A lone valine, set among threonines and serines on a strand of the target, gives this site its character: a greasy spot on an otherwise polar edge. The target is a DUF2922 domain-containing protein from Dialister, and the binder is a nanobody. Nothing here was tested at the bench: the structures and the effect of every mutation were computed by a structure prediction model.

Target sequence: MAKKLQLVFKTAANTTSTVSIENAKEDLTLDEAKTAAAKILPVLTTKSGVEVISFEKAVLTTTTQEVLE

Starting nanobody: QVQLAETGGGLVQPGGARTLSCAASESVSSMYLIGWYRQAPGKPRELVAEILKDGRLRYGDSLKGRFTISRDNAANTVNLQMNNLAPEDTALYYCNALKQDDDDYELYWGQGTQVTVSS

Predicted starting complex, target first:
Amino acid sequence: MAKKLQLVFKTAANTTSTVSIENAKEDLTLDEAKTAAAKILPVLTTKSGVEVISFEKAVLTTTTQEVLE
Amino acid sequence: QVQLAETGGGLVQPGGARTLSCAASESVSSMYLIGWYRQAPGKPRELVAEILKDGRLRYGDSLKGRFTISRDNAANTVNLQMNNLAPEDTALYYCNALKQDDDDYELYWGQGTQVTVSS
Repeated sequence: MAKKLQLVFKTAANTTSTVSIENAKEDLTLDEAKTAAAKILPVLTTKSGVEVISFEKAVLTTTTQEVLE
Repeated sequence: QVQLAETGGGLVQPGGARTLSCAASESVSSMYLIGWYRQAPGKPRELVAEILKDGRLRYGDSLKGRFTISRDNAANTVNLQMNNLAPEDTALYYCNALKQDDDDYELYWGQGTQVTVSS
């Protein structure tokens, strides 16, 4: 199964900025997601230059496919 | 989706030098940042070096100026020159890139290349 992790951040303009990671591991924990977000946050600036100020949530999406037989 | 491929790993003697190369399936100069991390066994992944799109360079604190990152736009690679290698530099070295789309980002990782420093 393919897993996608999205780290959702809040900007100084009260909008969101999302970092997406494909092929996230099967057993990813919230603590691991928070750790990753903390490392990424200091380098993020939106295209318009608005500061990214806080991590809001992690979303893990699992995609499955089934061949109907 | 951006694909990253690392080359240049292998066995190196203490005091030696090595250049790692990361080839990308999209333009390296268009990435918000691109660079290198490493992970030694039993250790957390740590920043080695990265280049931001605005030209800023970041290096990991423990590297004491021994590592240099550069971008080769003609070859479409990001290269890590490592000098004066020591056993503590033994790790799996990963290329990563952050691609910006408006206010969102996509983070990509390579498969990694092993560097082993031993006599």

Residues are numbered sequentially along each chain. The valine is V19, on the target strand running from T16 to E22. Beside it lie a helix contributing K39, I40 and V43, and a loop from L44 to S48. In the starting nanobody, CDR3 ran along the strand, with Y105 and L107 forming backbone-to-backbone hydrogen bonds to it. Y105 also covered V19 and L44, while Y32 in CDR1 reached V43 and T45.

## Round 1: Y32N/L107D

These mutations changed one residue in CDR1 and one near the end of CDR3. Computed binding went down sharply. In the template, the binder's Y32 packed against V43 and its side chain hydrogen-bonded to the backbone of V43 and T45, while L107 packed against I21. The model gave no reliable placement for the variant, so its new contacts are unknown. A charged aspartate probably suited greasy I21 poorly, though the two changes were not separated.

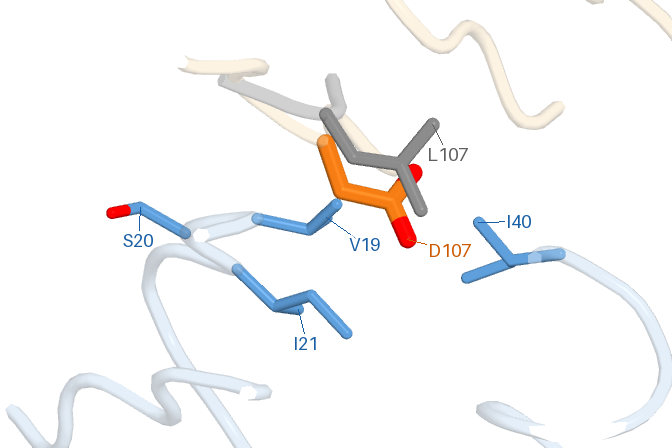
L107D, with the old side chain in gray, the new one in orange and target residues V19, S20, I21 and I40 in blue. The close-ups each come from a single predicted structure, whose polar contacts are dashed; the text goes by what most predictions agree on, which may be fewer bonds.

## Round 2: Y32D/D103N

Here the same CDR1 tyrosine became an aspartate, and D103 in CDR3 became an asparagine. Predicted binding was weaker. D103 had packed against T46 and used its backbone to hydrogen-bond with S17; Y32 had the contacts described above. The new pose was too uncertain to read. One plausible cost was the negative charge placed near nonpolar V43, but D103N may have contributed.

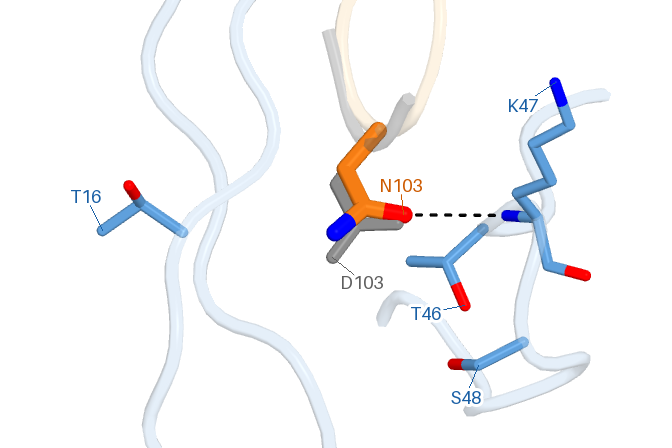
D103N, with target residues T16, T46, K47 and S48.

## Round 3: D102Y/Y105R

Both mutations fell in CDR3, and together they brought a large predicted loss. D102 had made only slight contact with the target's K47. Y105 had done much more: besides its backbone bonds to T18 and S20, it packed on V19 and L44, and its side chain hydrogen-bonded to the backbone of T45. Where the replacements would sit could not be settled. Arginine's charge was likely a poor match for V19 and L44.

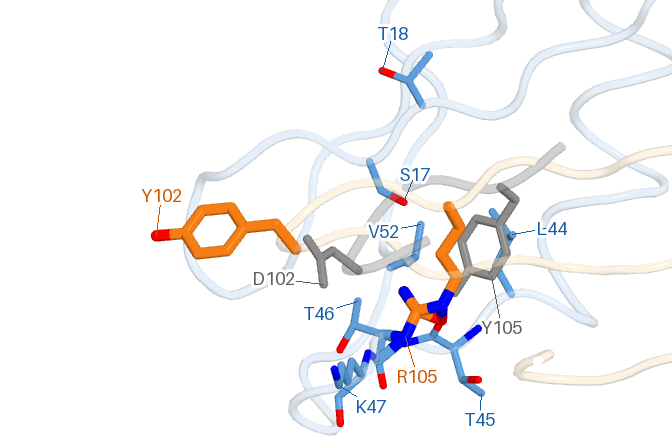
Y105R and D102Y, with target residues S17, T18, L44, T45, T46, K47 and V52.

## Round 4: L98V/D103G/Y105V/L107G

This round changed four CDR3 residues at once, and computed binding dropped by a wide margin. L98 had touched V19 and L44 only lightly, but D103, Y105 and L107 were the residues lying against T46, V19, L44 and I21. No dependable pose emerged. Every replacement was smaller than the original, so lost coverage is a reasonable inference; which position mattered most cannot be told.

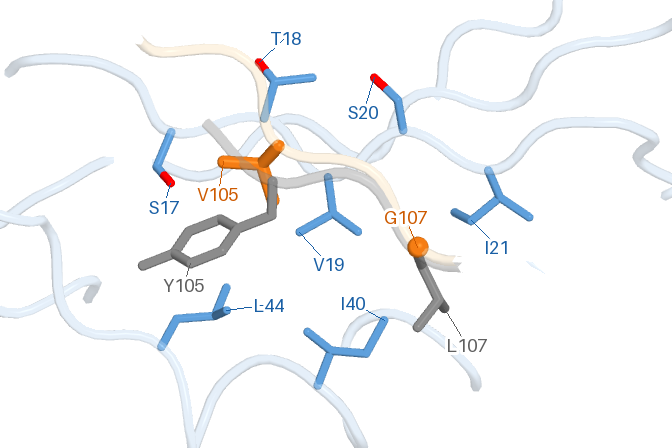
Y105V and L107G laid onto the earlier design's pose, with target residues S17, T18, V19, S20, I21, I40 and L44.

## Round 5: D102G/Y105G

Two CDR3 residues became glycine, with a predicted loss, though not one of the largest. D102 had little contact to give up, whereas Y105 had its ring against V19 and L44. The model could not place the variant with confidence. Glycine has no side chain to cover those two target residues, which may explain the result, but the mutations were tested only as a pair.

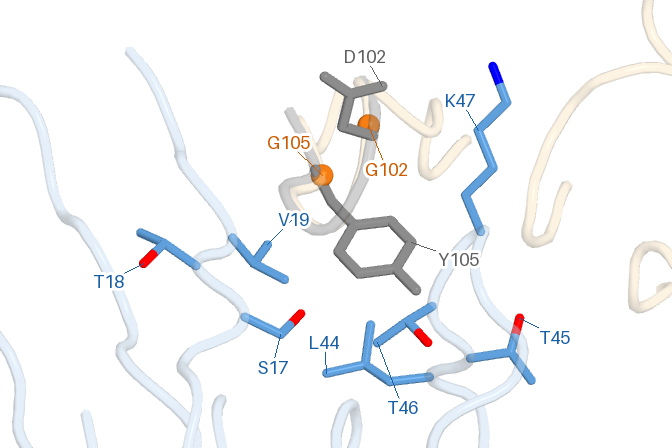
Y105G and D102G, with target residues S17, T18, V19, L44, T45, T46 and K47.

## Round 6: Y105F

This single mutation removed only the hydroxyl from the CDR3 tyrosine. Predicted binding was stronger, and F105 was carried forward. The phenylalanine kept the backbone bonds to T18 and S20 and the packing on V19 and L44, while the side-chain hydrogen bond to T45's backbone disappeared. Elsewhere, the binder's L52, in CDR2, now packed on V43. The less polar ring probably suited V19 and L44 better.

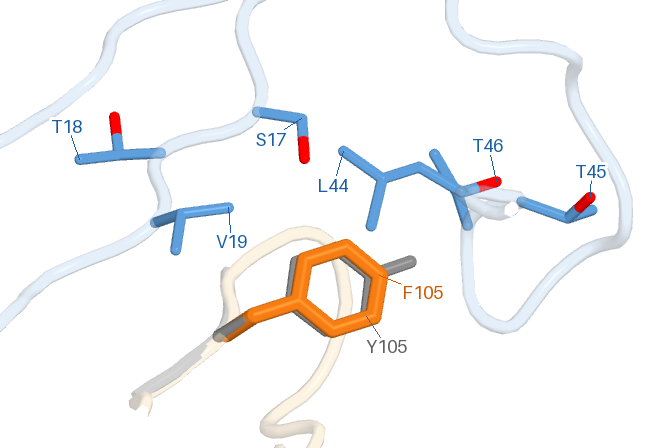
Y105F, with target residues S17, T18, V19, L44, T45 and T46.

## Round 7: D104Q/L107Y

Two more CDR3 positions changed, and the predicted loss was large. D104 had packed on T18 and hydrogen-bonded through its side chain to that residue's backbone. L107 had packed on I21 while its backbone paired with S20. The new arrangement could not be modelled reliably. Tyrosine's extra size beside I21 may have been a problem, but D104Q could equally have done the damage.

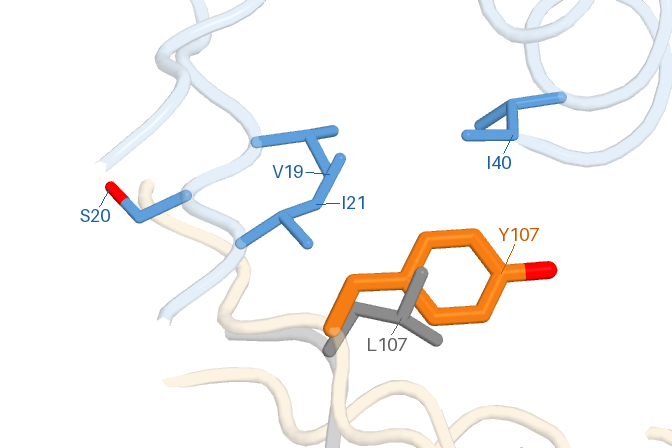
L107Y, with target residues V19, S20, I21 and I40.

## Round 8: Q100R/D102G

These CDR3 mutations came together and raised computed binding, so both entered the template. Q100 had made one side-chain hydrogen bond, to the backbone of T45. R100 bonded to the backbone of both T45 and T46 and to T45's side chain, and it packed on K47. G102 touched K47 as lightly as D102 had, and the binder's Y32 gained a bond to T45's side chain. Arginine's longer, bond-rich side chain is the likelier source of the gain, though D102G was not tested alone.

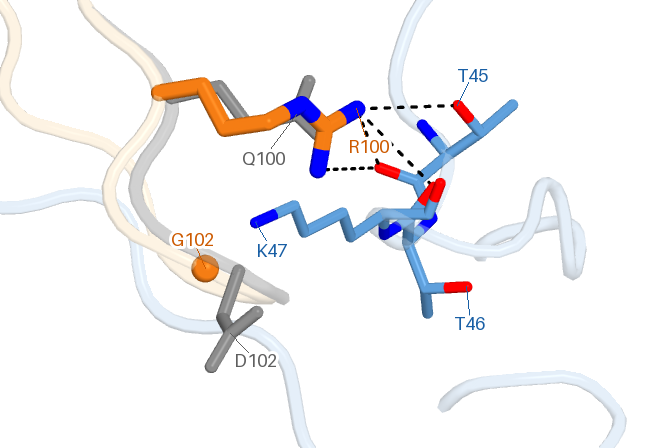
Q100R and D102G, with target residues T45, T46 and K47.

## Round 9: L52F/R100Q/D103W/E106Y

This set reversed the arginine at 100 and enlarged three other side chains, one in CDR2 and two in CDR3. Predicted binding was much weaker. At stake were L52's packing on V43, R100's bonds to T45 and T46, and D103's contacts with S17, T46 and K47; E106 had only brushed S20. The variant's pose was not trustworthy. Bulky tryptophan may have fitted badly at 103, but four simultaneous changes leave the cause open.

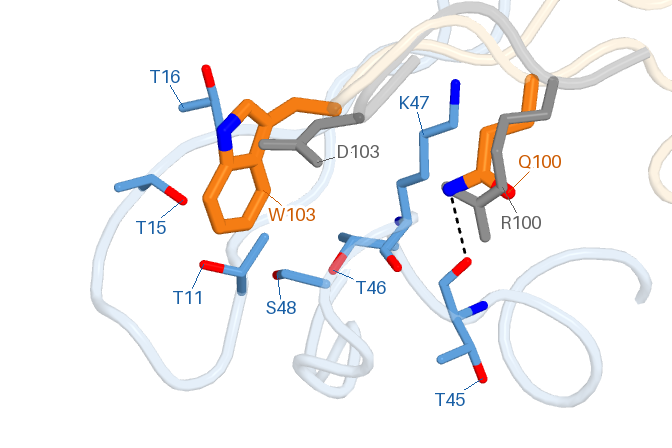
D103W and R100Q, with target residues T11, T15, T16, T45, T46, K47 and S48.

## Round 10: E50T/L98F/G102P/D104I

One CDR2 mutation and three in CDR3 gave another large predicted loss. E50, L98 and G102 had all been minor contacts, near V43, V19 and L44, and K47 respectively. D104 was the more engaged residue, holding T18's backbone with its side chain. No clear pose was available for the variant. Isoleucine cannot make that side-chain hydrogen bond, which may have contributed.

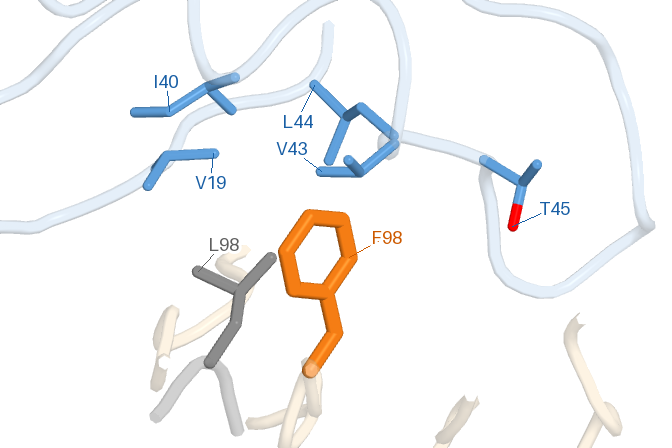
L98F, with target residues V19, I40, V43, L44 and T45.

## Round 11: Y32L/L33W/K99A/E106Q

Two neighbors in CDR1 changed along with two CDR3 residues. Computed binding went up, and all four mutations were carried forward. L32 gave up the tyrosine's hydrogen bonds and its packing on V43, keeping only L44. W33, where leucine had barely reached V43, now packed on K39, I40 and V43. Around it, the binder's E50 formed a salt bridge with K39 and Y37 hydrogen-bonded to it, although R58 came close to the same positive charge. Position 99 had no steady contact, and 106 still only grazed S20. Tryptophan's broad surface probably helped most, but the mutations were not separated.

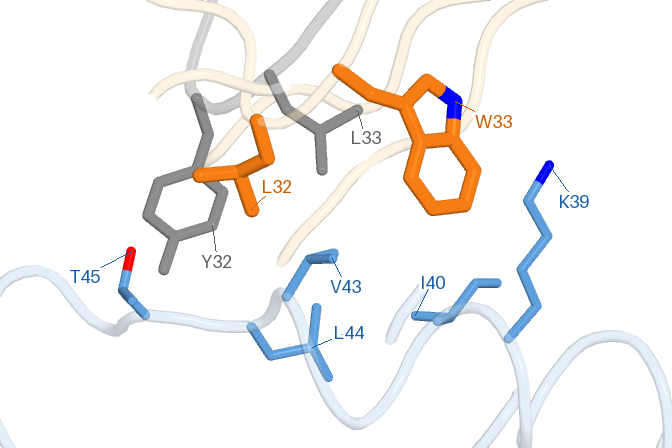
Y32L and L33W, with target residues K39, I40, V43, L44 and T45.

## Round 12: S29A/L32G/W33I/Q106R

Three CDR1 mutations were joined by one in CDR3, and predicted binding fell heavily. I33 still packed on V43 but lost K39 and I40, and G32 exchanged L44 for a faint touch on V43. R106 formed a salt bridge with the target's E22 while sitting near the like charge of K4. Position 29 had no steady contact before or after. The smaller side chains at 32 and 33 probably left the helix poorly covered.

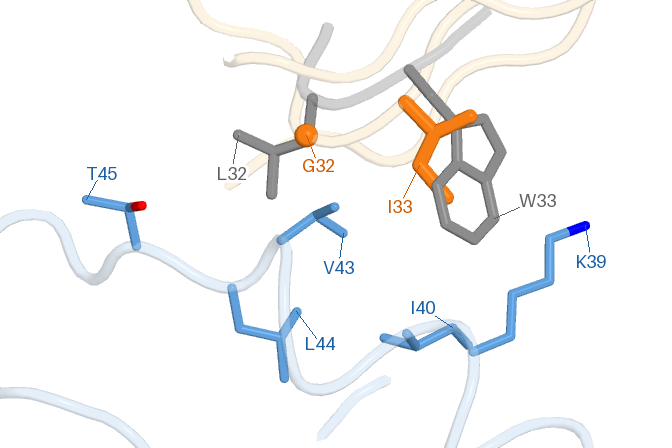
W33I and L32G, with target residues K39, I40, V43, L44 and T45.

## Round 13: F105W/Q106L

These adjacent CDR3 mutations produced a large predicted loss. F105 had by now packed on V19, L44, T45 and T46 while its backbone paired with T18 and S20; Q106 had only skimmed S20. The model offered no firm placement for either replacement. Tryptophan may simply have been too large at 105, although Q106L was not ruled out.

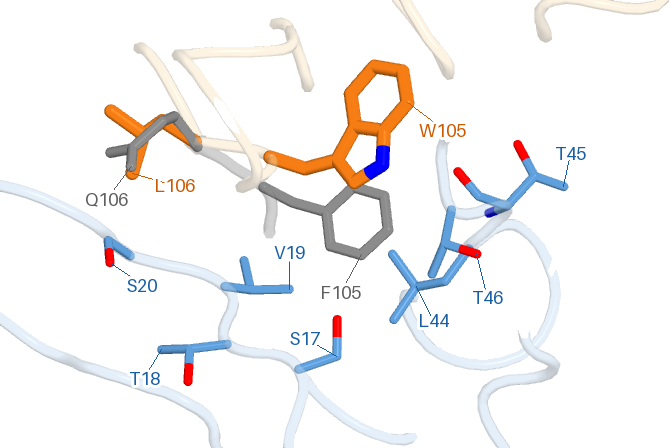
F105W and Q106L laid onto the earlier design's pose, with target residues S17, T18, V19, S20, L44, T45 and T46.

## Round 14: L32F/Q106S

With one mutation in CDR1 and one in CDR3, predicted binding was essentially unchanged, and the template stayed as it was. F32 packed on V43 instead of L44, and S106 made only light contact with V19 and S20. R100 regained its bond to T45's side chain but lost packing on T46, while G102 and D103 lost backbone bonds to K47 and S17. These gains and losses may have roughly offset each other.

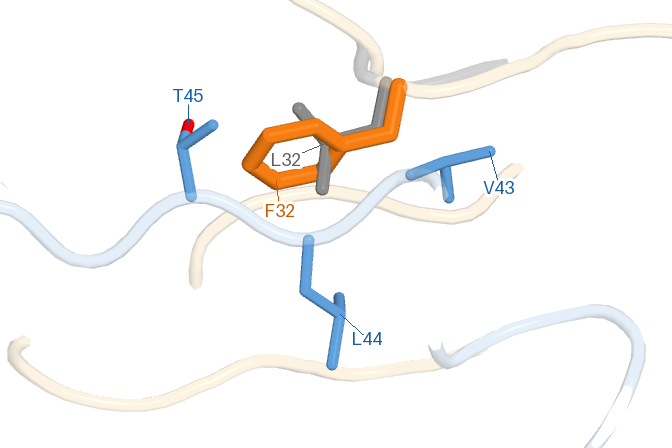
L32F, with target residues V43, L44 and T45.

## Round 15: Q106Y

This CDR3 mutation was tried alone and left computed binding about level, so glutamine was kept. Y106 packed on S20, which Q106 had barely met. A large aromatic ring probably gains little from a small, polar serine.

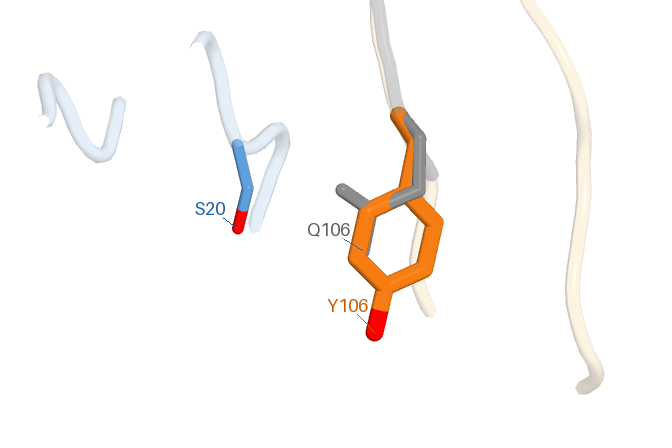
Q106Y, with target residue S20.

## Round 16: L32R/K53H

The last pair, in CDR1 and CDR2, caused a steep predicted loss. R32 traded L44 for V43, packing on it and hydrogen-bonding to its backbone, and H53 also packed on V43. Q106 gained contacts with S20, while D103 lost a side-chain bond to K47's backbone and F105 lost T46. This tally does not clearly explain so large a drop; placing arginine's charge among greasy residues may have been costly.

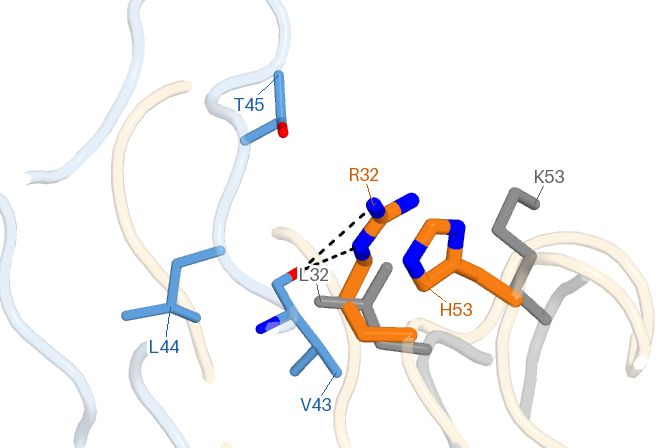
L32R and K53H, with target residues V43, L44 and T45.

## The final design

The template from round 11 was never displaced. It carries Y32L, L33W, K99A, Q100R, D102G, Y105F and E106Q, and its predicted binding is far stronger than that of the starting nanobody.

Final nanobody: QVQLAETGGGLVQPGGARTLSCAASESVSSMLWIGWYRQAPGKPRELVAEILKDGRLRYGDSLKGRFTISRDNAANTVNLQMNNLAPEDTALYYCNALARDGDDFQLYWGQGTQVTVSS

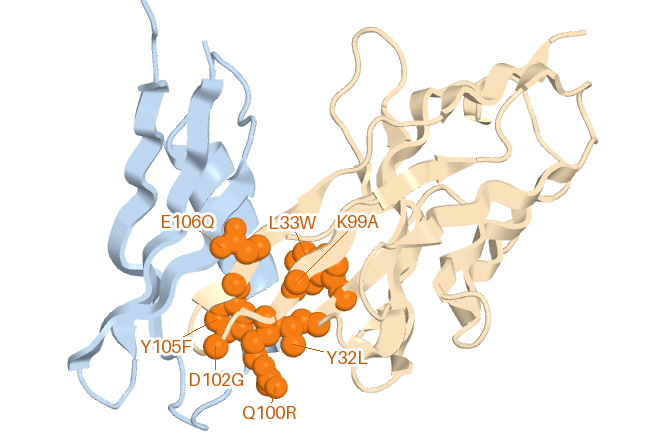
The whole final complex, with the target in pale blue, the binder in pale orange and the side chains that differ from the start as orange spheres.

## What this target wants

The predictions favor a CDR3 that pairs with the T18–S20 strand and sets a phenylalanine at 105 against V19 and L44. That is the best-supported lesson, because Y105F was tested alone; glycine, valine, arginine and tryptophan there all appeared in losing combinations. Leucine at 107 looks worth keeping beside I21, since aspartate, glycine and tyrosine each coincided with a loss, though never alone. The aspartates at 103 and 104 also look best left in place, with the same doubt.

Against the helix, a broad aromatic at 33 is favored, with E50 near K39 to answer its charge. Position 32 seems to want a greasy side chain, leucine or phenylalanine, and to tolerate glycine or a charge poorly. Arginine at 100 suits the exposed loop backbone at T45 and T46. Position 106 matters less: glutamine and tyrosine were predicted to be nearly equivalent. Above all, the predictions advise against putting charge on the greasy patches or stripping away the side chains that cover them.